Refining a nanobody against the toxin RelE

The target is the addiction module toxin RelE from Bacillales.

Target sequence: MEKKFEVVFIEEAKKEYRKLDGSVKKLVNVALAKLEVRADELGEDLTSKHGINLIGCRKIKFRNAGIRIVYRIVGNKTEIAEIITIGKREDNEVYKIAAKRLNIPESQ

Starting nanobody, numbered sequentially along the chain: QVQLVESGGGLVQPGRSLRLSCAASGYSLDLSTTAWYRQAPGKQRELVASIGAFGGTAYADSVKGRFTISRDNGKNTVYLQMNSLKPEDTAVYYCNVPIENYWGQGTQVTVSS

In silico complex, binder last:
């Protein structure tokens, strides 16, 4: 498959990726390989909820592994899928972490 | 200190094969794109092949079907397998990490009778 996107990690997300156990990492690798081809067709768009504004970001859910990945597409000619967080789905912590890493202030 | 060191170039007859290596030190290739470029005398540097962090590849039309890029993360090394070499493949081949703008010093490939 022809690569169209550069998948890159911010440093904190690299650490999260390297900590994934082998079975979860295999699932993540399949999804990230798909982002290399069509990041703009994948993932769910995020919105502004509960004081956390992540408009412009997308998420990928791994239902059985219980994790989510937050990424965004940046650049215009060199298409980049930038991985922001990899974390557990079962609380809002992954979204708070993503907003903090992107320097997005919390609203009231 | 980041270094990219290319090797495996040489003089070969048309139709033969070479395998180039790009060994990295001070930088891990496993989570970024690595590319091979080439430059013949008097010509602009051109992209030959690239490999993404998760295995996606891209090739120049002139090398599709003949060249294969691969990566061995355990050795922190990217390869370019060059089959069915032609005189027009003669160039200095450079390894590059585009996001960081790291370049190796290049390895000469000469395809001649």
């Amino acid at each position: 498959m022809e690569k169209k996107f550069e998948v890159v990690f911010i440093e904190e997300a690299k650490k999260e990726y390297r900590k994934l156990d082998g079975s979860v990492k295999k699932l993540v690798n399949v999804a990230l390989a798909k982002l290399e081809v069509r990041a703009d067709e994948l993932g769910e768009d995020l919105t502004s909820k509960h004081g956390i504004n992540l408009i412009g970001c997308r998420k990928i859910k791994f239902r059985n592994a219980g994790i989510r990945i937050v990424y965004r597409i940046v650049g215009n000619k060199t298409e980049i899928a930038e991985i922001i967080t990899i974390g557990k789905r079962e609380d809002n912590e992954v979204y708070k972490i993503a907003a903090k890493r992107l320097n997005i202030p919390e609203s009231q | 200190q980041v270094q990219l060191v290319e090797s495996g170039g040489g003089l070969v007859q048309p139709g033969r094969s070479l395998r180039l290596s790009c060994a990295a030190s001070g930088y891990s290739l496993d989570l970024s794109t690595t590319a091979w470029y080439r430059q013949a005398p008097g010509k602009q540097r051109e992209l030959v092949a690239s490999i993404g962090a998760f295995g996606g590849t891209a090739y120049a039309d002139s090398v599709k079907g003949r060249f294969t890029i691969s990566r061995d993360n355990g050795k922190n090394t990217v390869y370019l397998q060059m089959n069915s070499l032609k005189p027009e493949d003669t160039a200095v081949y450079y390894c590059n990490v585009p996001i960081e703008n790291y370049w190796g010093q290049g390895t000469q490939v000469t395809v001649s009778s």

Every structure and effect on binding described here is a computed prediction, presumably a reasonable guess, and none has been measured.

The first design makes the substitution F54Y in the binder's CDR2. F54 rests against V7, F9, Y17, N29, L32, A33 and E36 of the target, and its backbone hydrogen bonds to E36. The change is predicted to destabilize the complex, so the starting nanobody remains the baseline. No reliable binding pose emerges, perhaps because this largely nonpolar patch cannot accommodate the added hydroxyl.

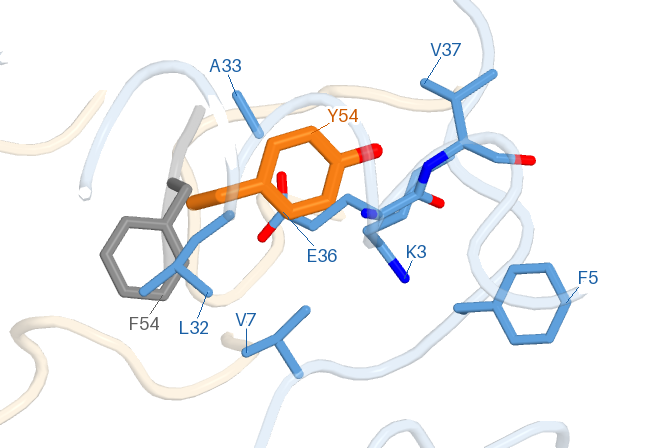
F54Y is overlaid on the baseline pose near target V7, L32, A33 and E36, with the old side chain gray, the new one orange and target residues blue. Only one of the repeated predictions is pictured each time, with dashes for its possible hydrogen bonds; only those that persist from model to model count as bonds in the text.

F54S puts serine into the same patch. This too is predicted to destabilize the complex, and the binder's placement becomes uncertain. A small polar side chain probably leaves bare the hydrophobic surface that the ring covers.

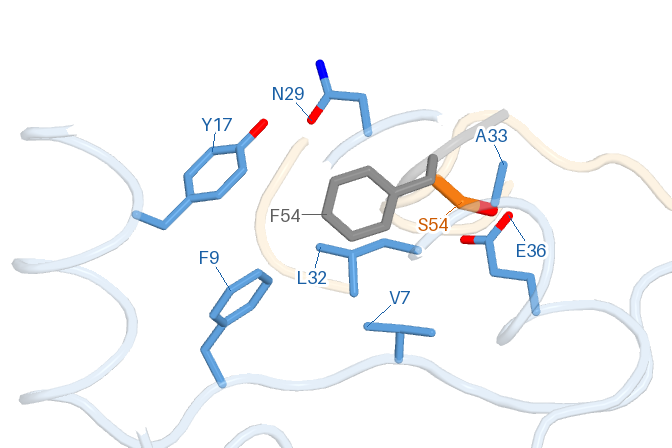
F54S is overlaid on the baseline pose among target V7, F9, Y17 and L32.

Next come S50T and G56I, both in CDR2. S50 grazes target K3, while the G56 backbone hydrogen bonds to target E36. The prediction is a less stable complex. There is no dependable pose to inspect, and although a branched isoleucine might crowd the loop, either substitution could be responsible.

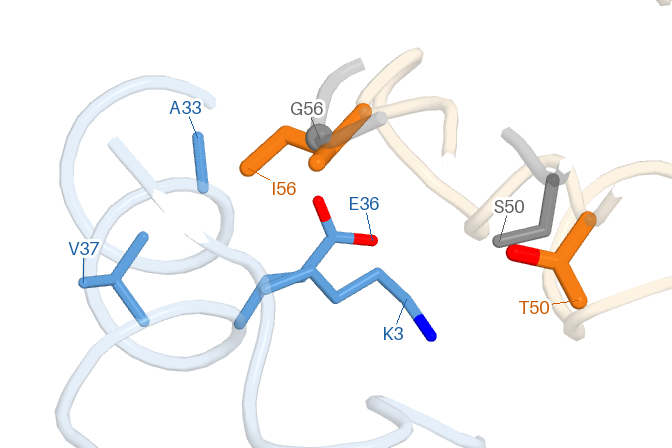
G56I and S50T are shown with target K3, A33, E36 and V37.

Another CDR2 design combines A53N with F54S. Both original residues hydrogen bond to target E36 through their backbones, and F54 covers the nonpolar patch. Together the substitutions are predicted to destabilize the complex, leaving the pose unresolved. Since F54S is unfavorable alone, this says little about A53N.

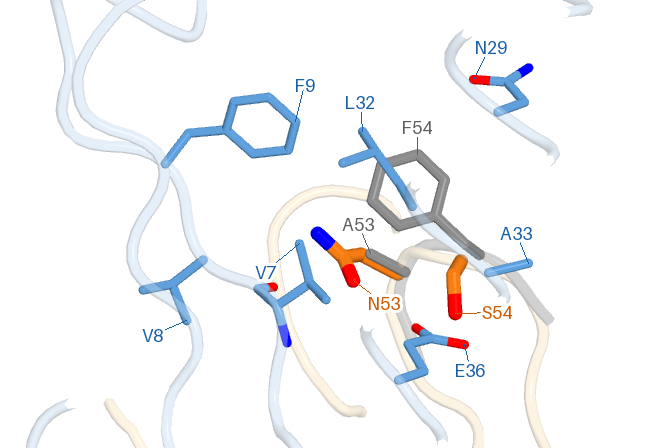
F54S and A53N are overlaid on the baseline pose near target V7, V8, F9 and E36.

S28F in CDR1, where serine only brushes target R18, is then paired with F54S at the nonpolar patch. Destabilization is again predicted, with no clear pose. A phenylalanine added here apparently cannot make up for the one removed from CDR2.

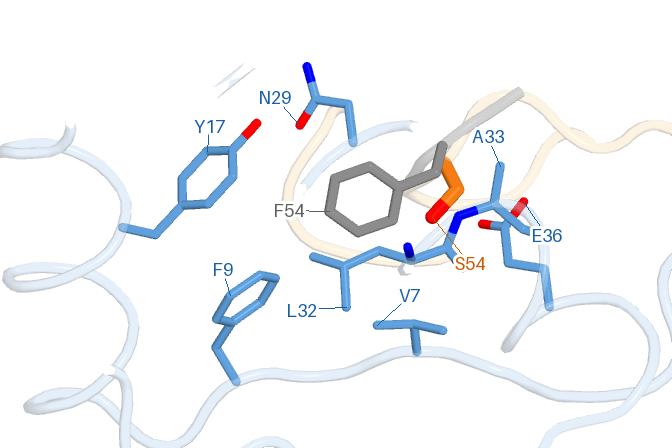
F54S is overlaid on the baseline pose beside target F9, Y17, N29 and L32.

In CDR3, I99R replaces an isoleucine that has no consistent contact with the target. It is predicted to stabilize the complex greatly and becomes the baseline. R99 lies against target strand residues E6 and V8, while binder T33 loses its hydrogen bond to E6. Arginine probably reaches a surface that isoleucine cannot, and its charge may suit the acidic E6, although no salt bridge is modelled.

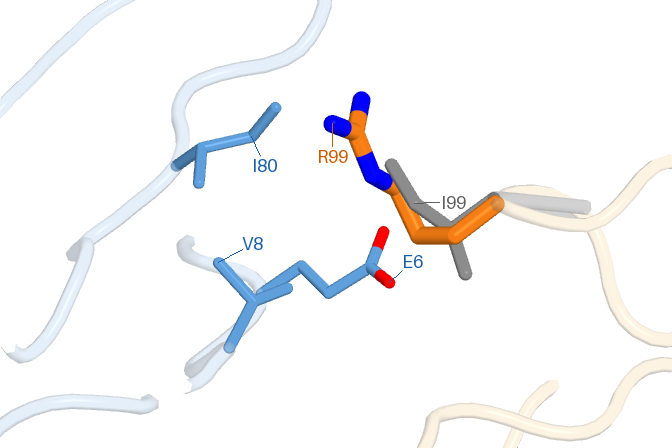
I99R is shown with target E6, V8 and I80.

With R99 in place, L31R is combined with F54Y. L31, in CDR1, touches target F9, K14, Y17 and R18, and F54 occupies the adjoining patch. This design is predicted to destabilize the complex severely and yields no trustworthy pose. Target K14 and R18 might repel an arginine, but F54Y is already unfavorable alone, so the share due to L31R is unknown.

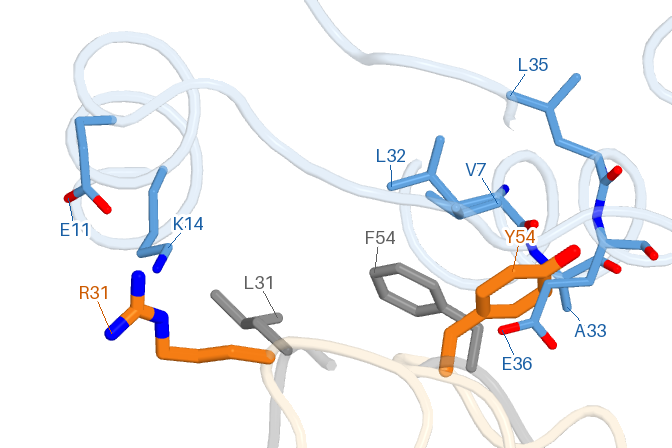
F54Y and L31R are overlaid on the baseline pose near target V7, E11, K14, L32 and E36.

G56A and A58K alter CDR2, where the G56 backbone bonds to target E36 and A58 lightly touches target E2 and K3. The pair is predicted to stabilize the complex, and both join R99 in the baseline. A56 keeps the backbone bond and nestles against K3 and E36, while K58 meets E2. Target K3 also gains contact with binder T33 but loses a hydrogen bond to binder S50. The methyl group may fill a small gap and the lysine may complement the acidic E2, though their contributions cannot be separated.

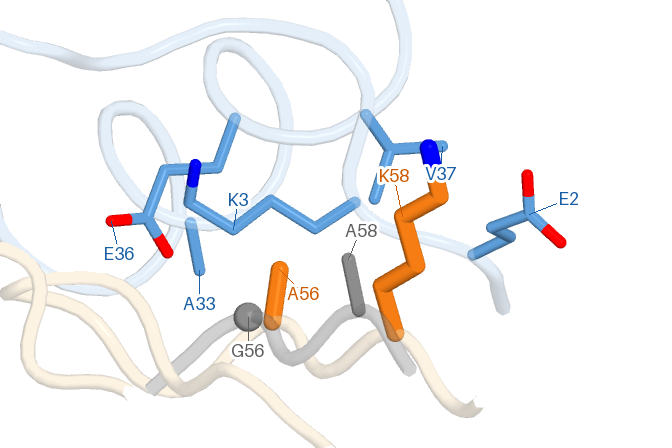
G56A and A58K are shown with target E2, K3 and E36.

F54M exchanges the ring on the target's nonpolar patch for a flexible hydrophobic chain. A large destabilization is predicted. M54 touches only target V7, F9 and L32, and the binder shifts, losing the backbone bonds from positions 53 to 55 to target E36 and the contact of T33 with target K3. Binder Y27 and S28 gain hydrogen bonds to target K14 and R18, respectively, and L31 gains contact with target F9, but these do not compensate. The ring's shape, beyond its hydrophobicity, seems to hold CDR2 in position.

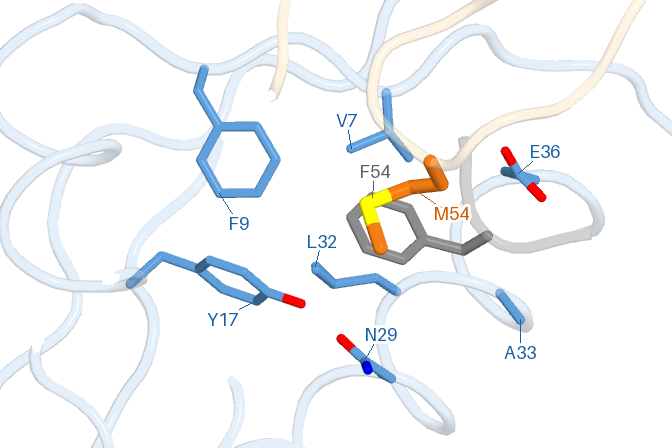
F54M is shown among target V7, F9, Y17, L32 and E36.

In CDR1, T33D replaces a threonine that hydrogen bonds to target K3 and lies against both K3 and E6. The substitution is predicted to stabilize the complex and is added to the baseline. D33 still touches both residues and now forms a salt bridge with K3. That attraction presumably outweighs repulsion from the target's nearby E6 and E36.

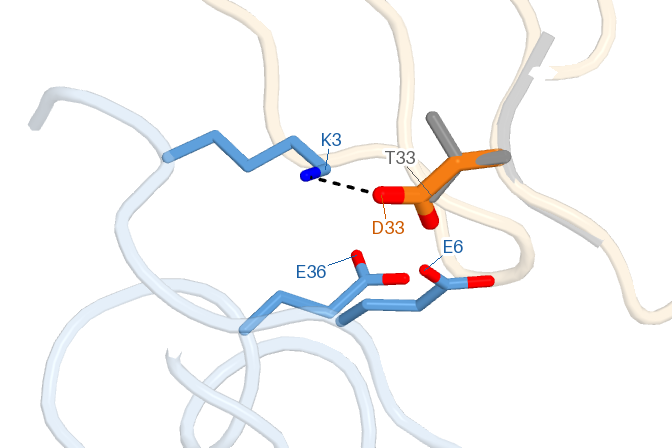
T33D is shown with target K3, E6 and E36.

F54T places threonine where the ring spans the target's strand residues V7 and F9 and helical residues such as L32 and A33. The complex is predicted to be much less stable, and no convincing pose is found. Like serine, threonine is probably too short and polar for this site.

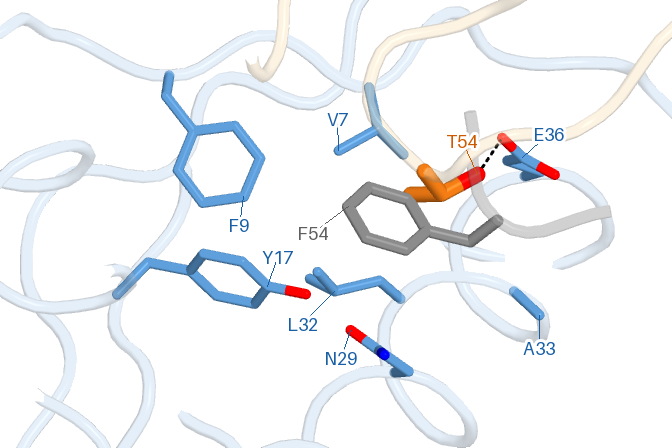
F54T is shown among target V7, F9, L32 and A33.

L31W enlarges a CDR1 residue that, in the current baseline, touches target K14, Y17 and R18. Predicted stability is essentially unchanged, so the baseline keeps leucine. W31 contacts target F9, K14 and Y17, and the binder's D33 backbone gains a hydrogen bond to target E6, but binder D30 loses its salt bridge with R18. The gains and losses may roughly cancel.

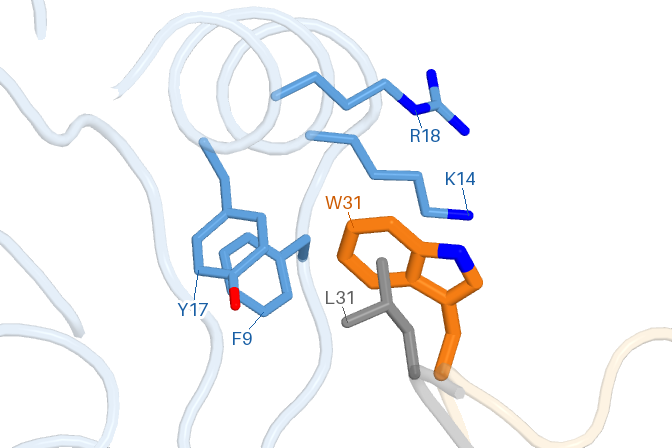
L31W is shown with target F9, K14, Y17 and R18.

A56K changes the CDR2 alanine that sits against target K3 and E36. It is predicted to destabilize the complex strongly, and the binder has no well-defined placement. Lysine could in principle pair with E36, but it may be too large for the space or be repelled by K3. A tight space would also fit the earlier designs containing alanine and isoleucine here.

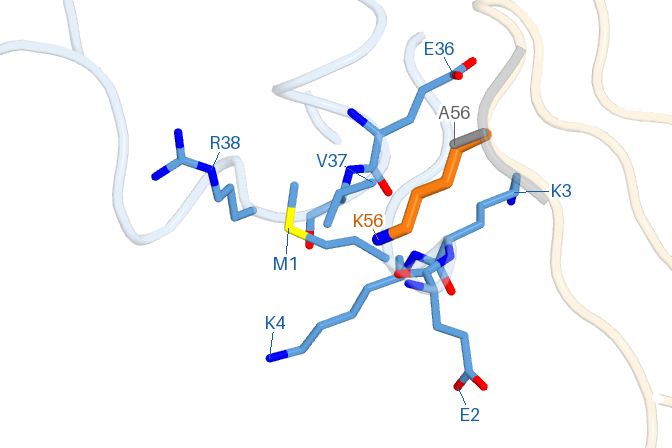
A56K is overlaid on the baseline pose near target E2, K3, E36 and V37.

D30L puts leucine in place of the CDR1 aspartate that forms a salt bridge with target R18. The predicted result is a far less stable complex, without a reliable pose. Leucine has a similar length but no charge, so the lost ion pair is a likely cause.

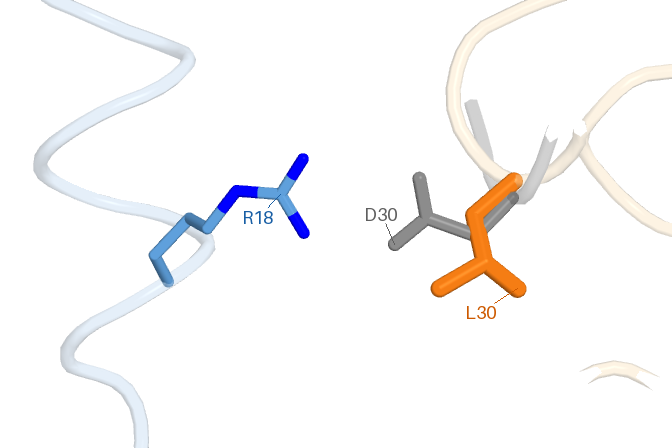
D30L is overlaid on the baseline pose beside target R18.

D30S changes the same partner of target R18, together with T57I in CDR2, where the binder's backbone hydrogen bonds to the backbone of target K3. This combination is predicted to destabilize the complex. I57 preserves the backbone bond, but S30 makes no lasting contact and binder L31 no longer touches R18. The contacts suggest that the missing salt bridge matters, though a cost from T57I cannot be excluded.

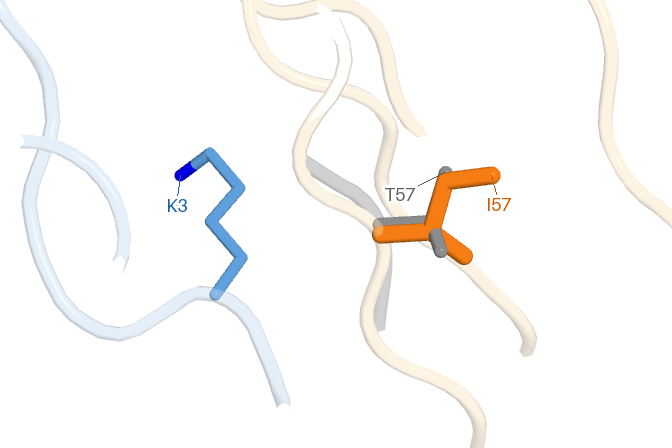
T57I is shown with target K3.

L31D and R99N alter two loops at once: L31 lies against target K14, Y17 and R18, and R99 against target E6 and V8. The design is predicted to destabilize the complex greatly, and its pose is undetermined. Both new residues are short and polar and may give up useful packing, but neither is tested alone.

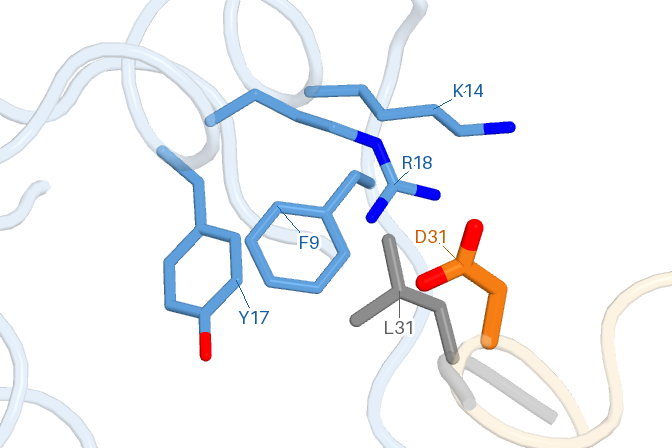
L31D is overlaid on the baseline pose near target F9, K14, Y17 and R18.

The best design overall carries T33D, G56A, A58K and I99R, and is predicted to form a far more stable complex than the starting nanobody.

Final sequence: QVQLVESGGGLVQPGRSLRLSCAASGYSLDLSDTAWYRQAPGKQRELVASIGAFGATKYADSVKGRFTISRDNGKNTVYLQMNSLKPEDTAVYYCNVPRENYWGQGTQVTVSS

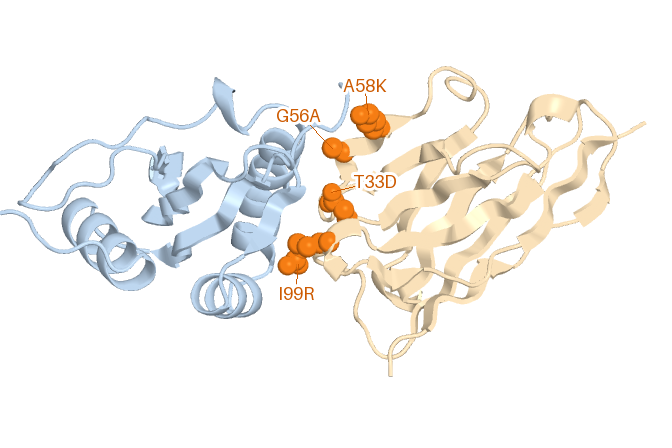
The whole final complex is shown with the target pale blue, the binder pale orange and the substituted side chains as orange spheres.

Against this target, the predictions favor phenylalanine at binder position 54, covering the patch around target V7, F9, Y17, L32 and A33. Around it, the backbone of binder residues 53 to 56 hydrogen bonds to target E36, and that of residue 57 to target K3. Binder position 31 suits a hydrophobic side chain, with leucine and tryptophan about equal.

The predictions also favor complementary charges: aspartate at binder position 30 for target R18, aspartate at 33 for target K3, and a long arginine at 99 reaching target E6 and V8. A small alanine at 56 and a lysine at 58 are favored as a pair, with the lysine touching target E2, which also forms a salt bridge with the binder's framework K64. The changes to avoid, as modelled, are tyrosine, methionine or small polar residues at 54, bulky side chains at 56, and loss of the negative charge at 30.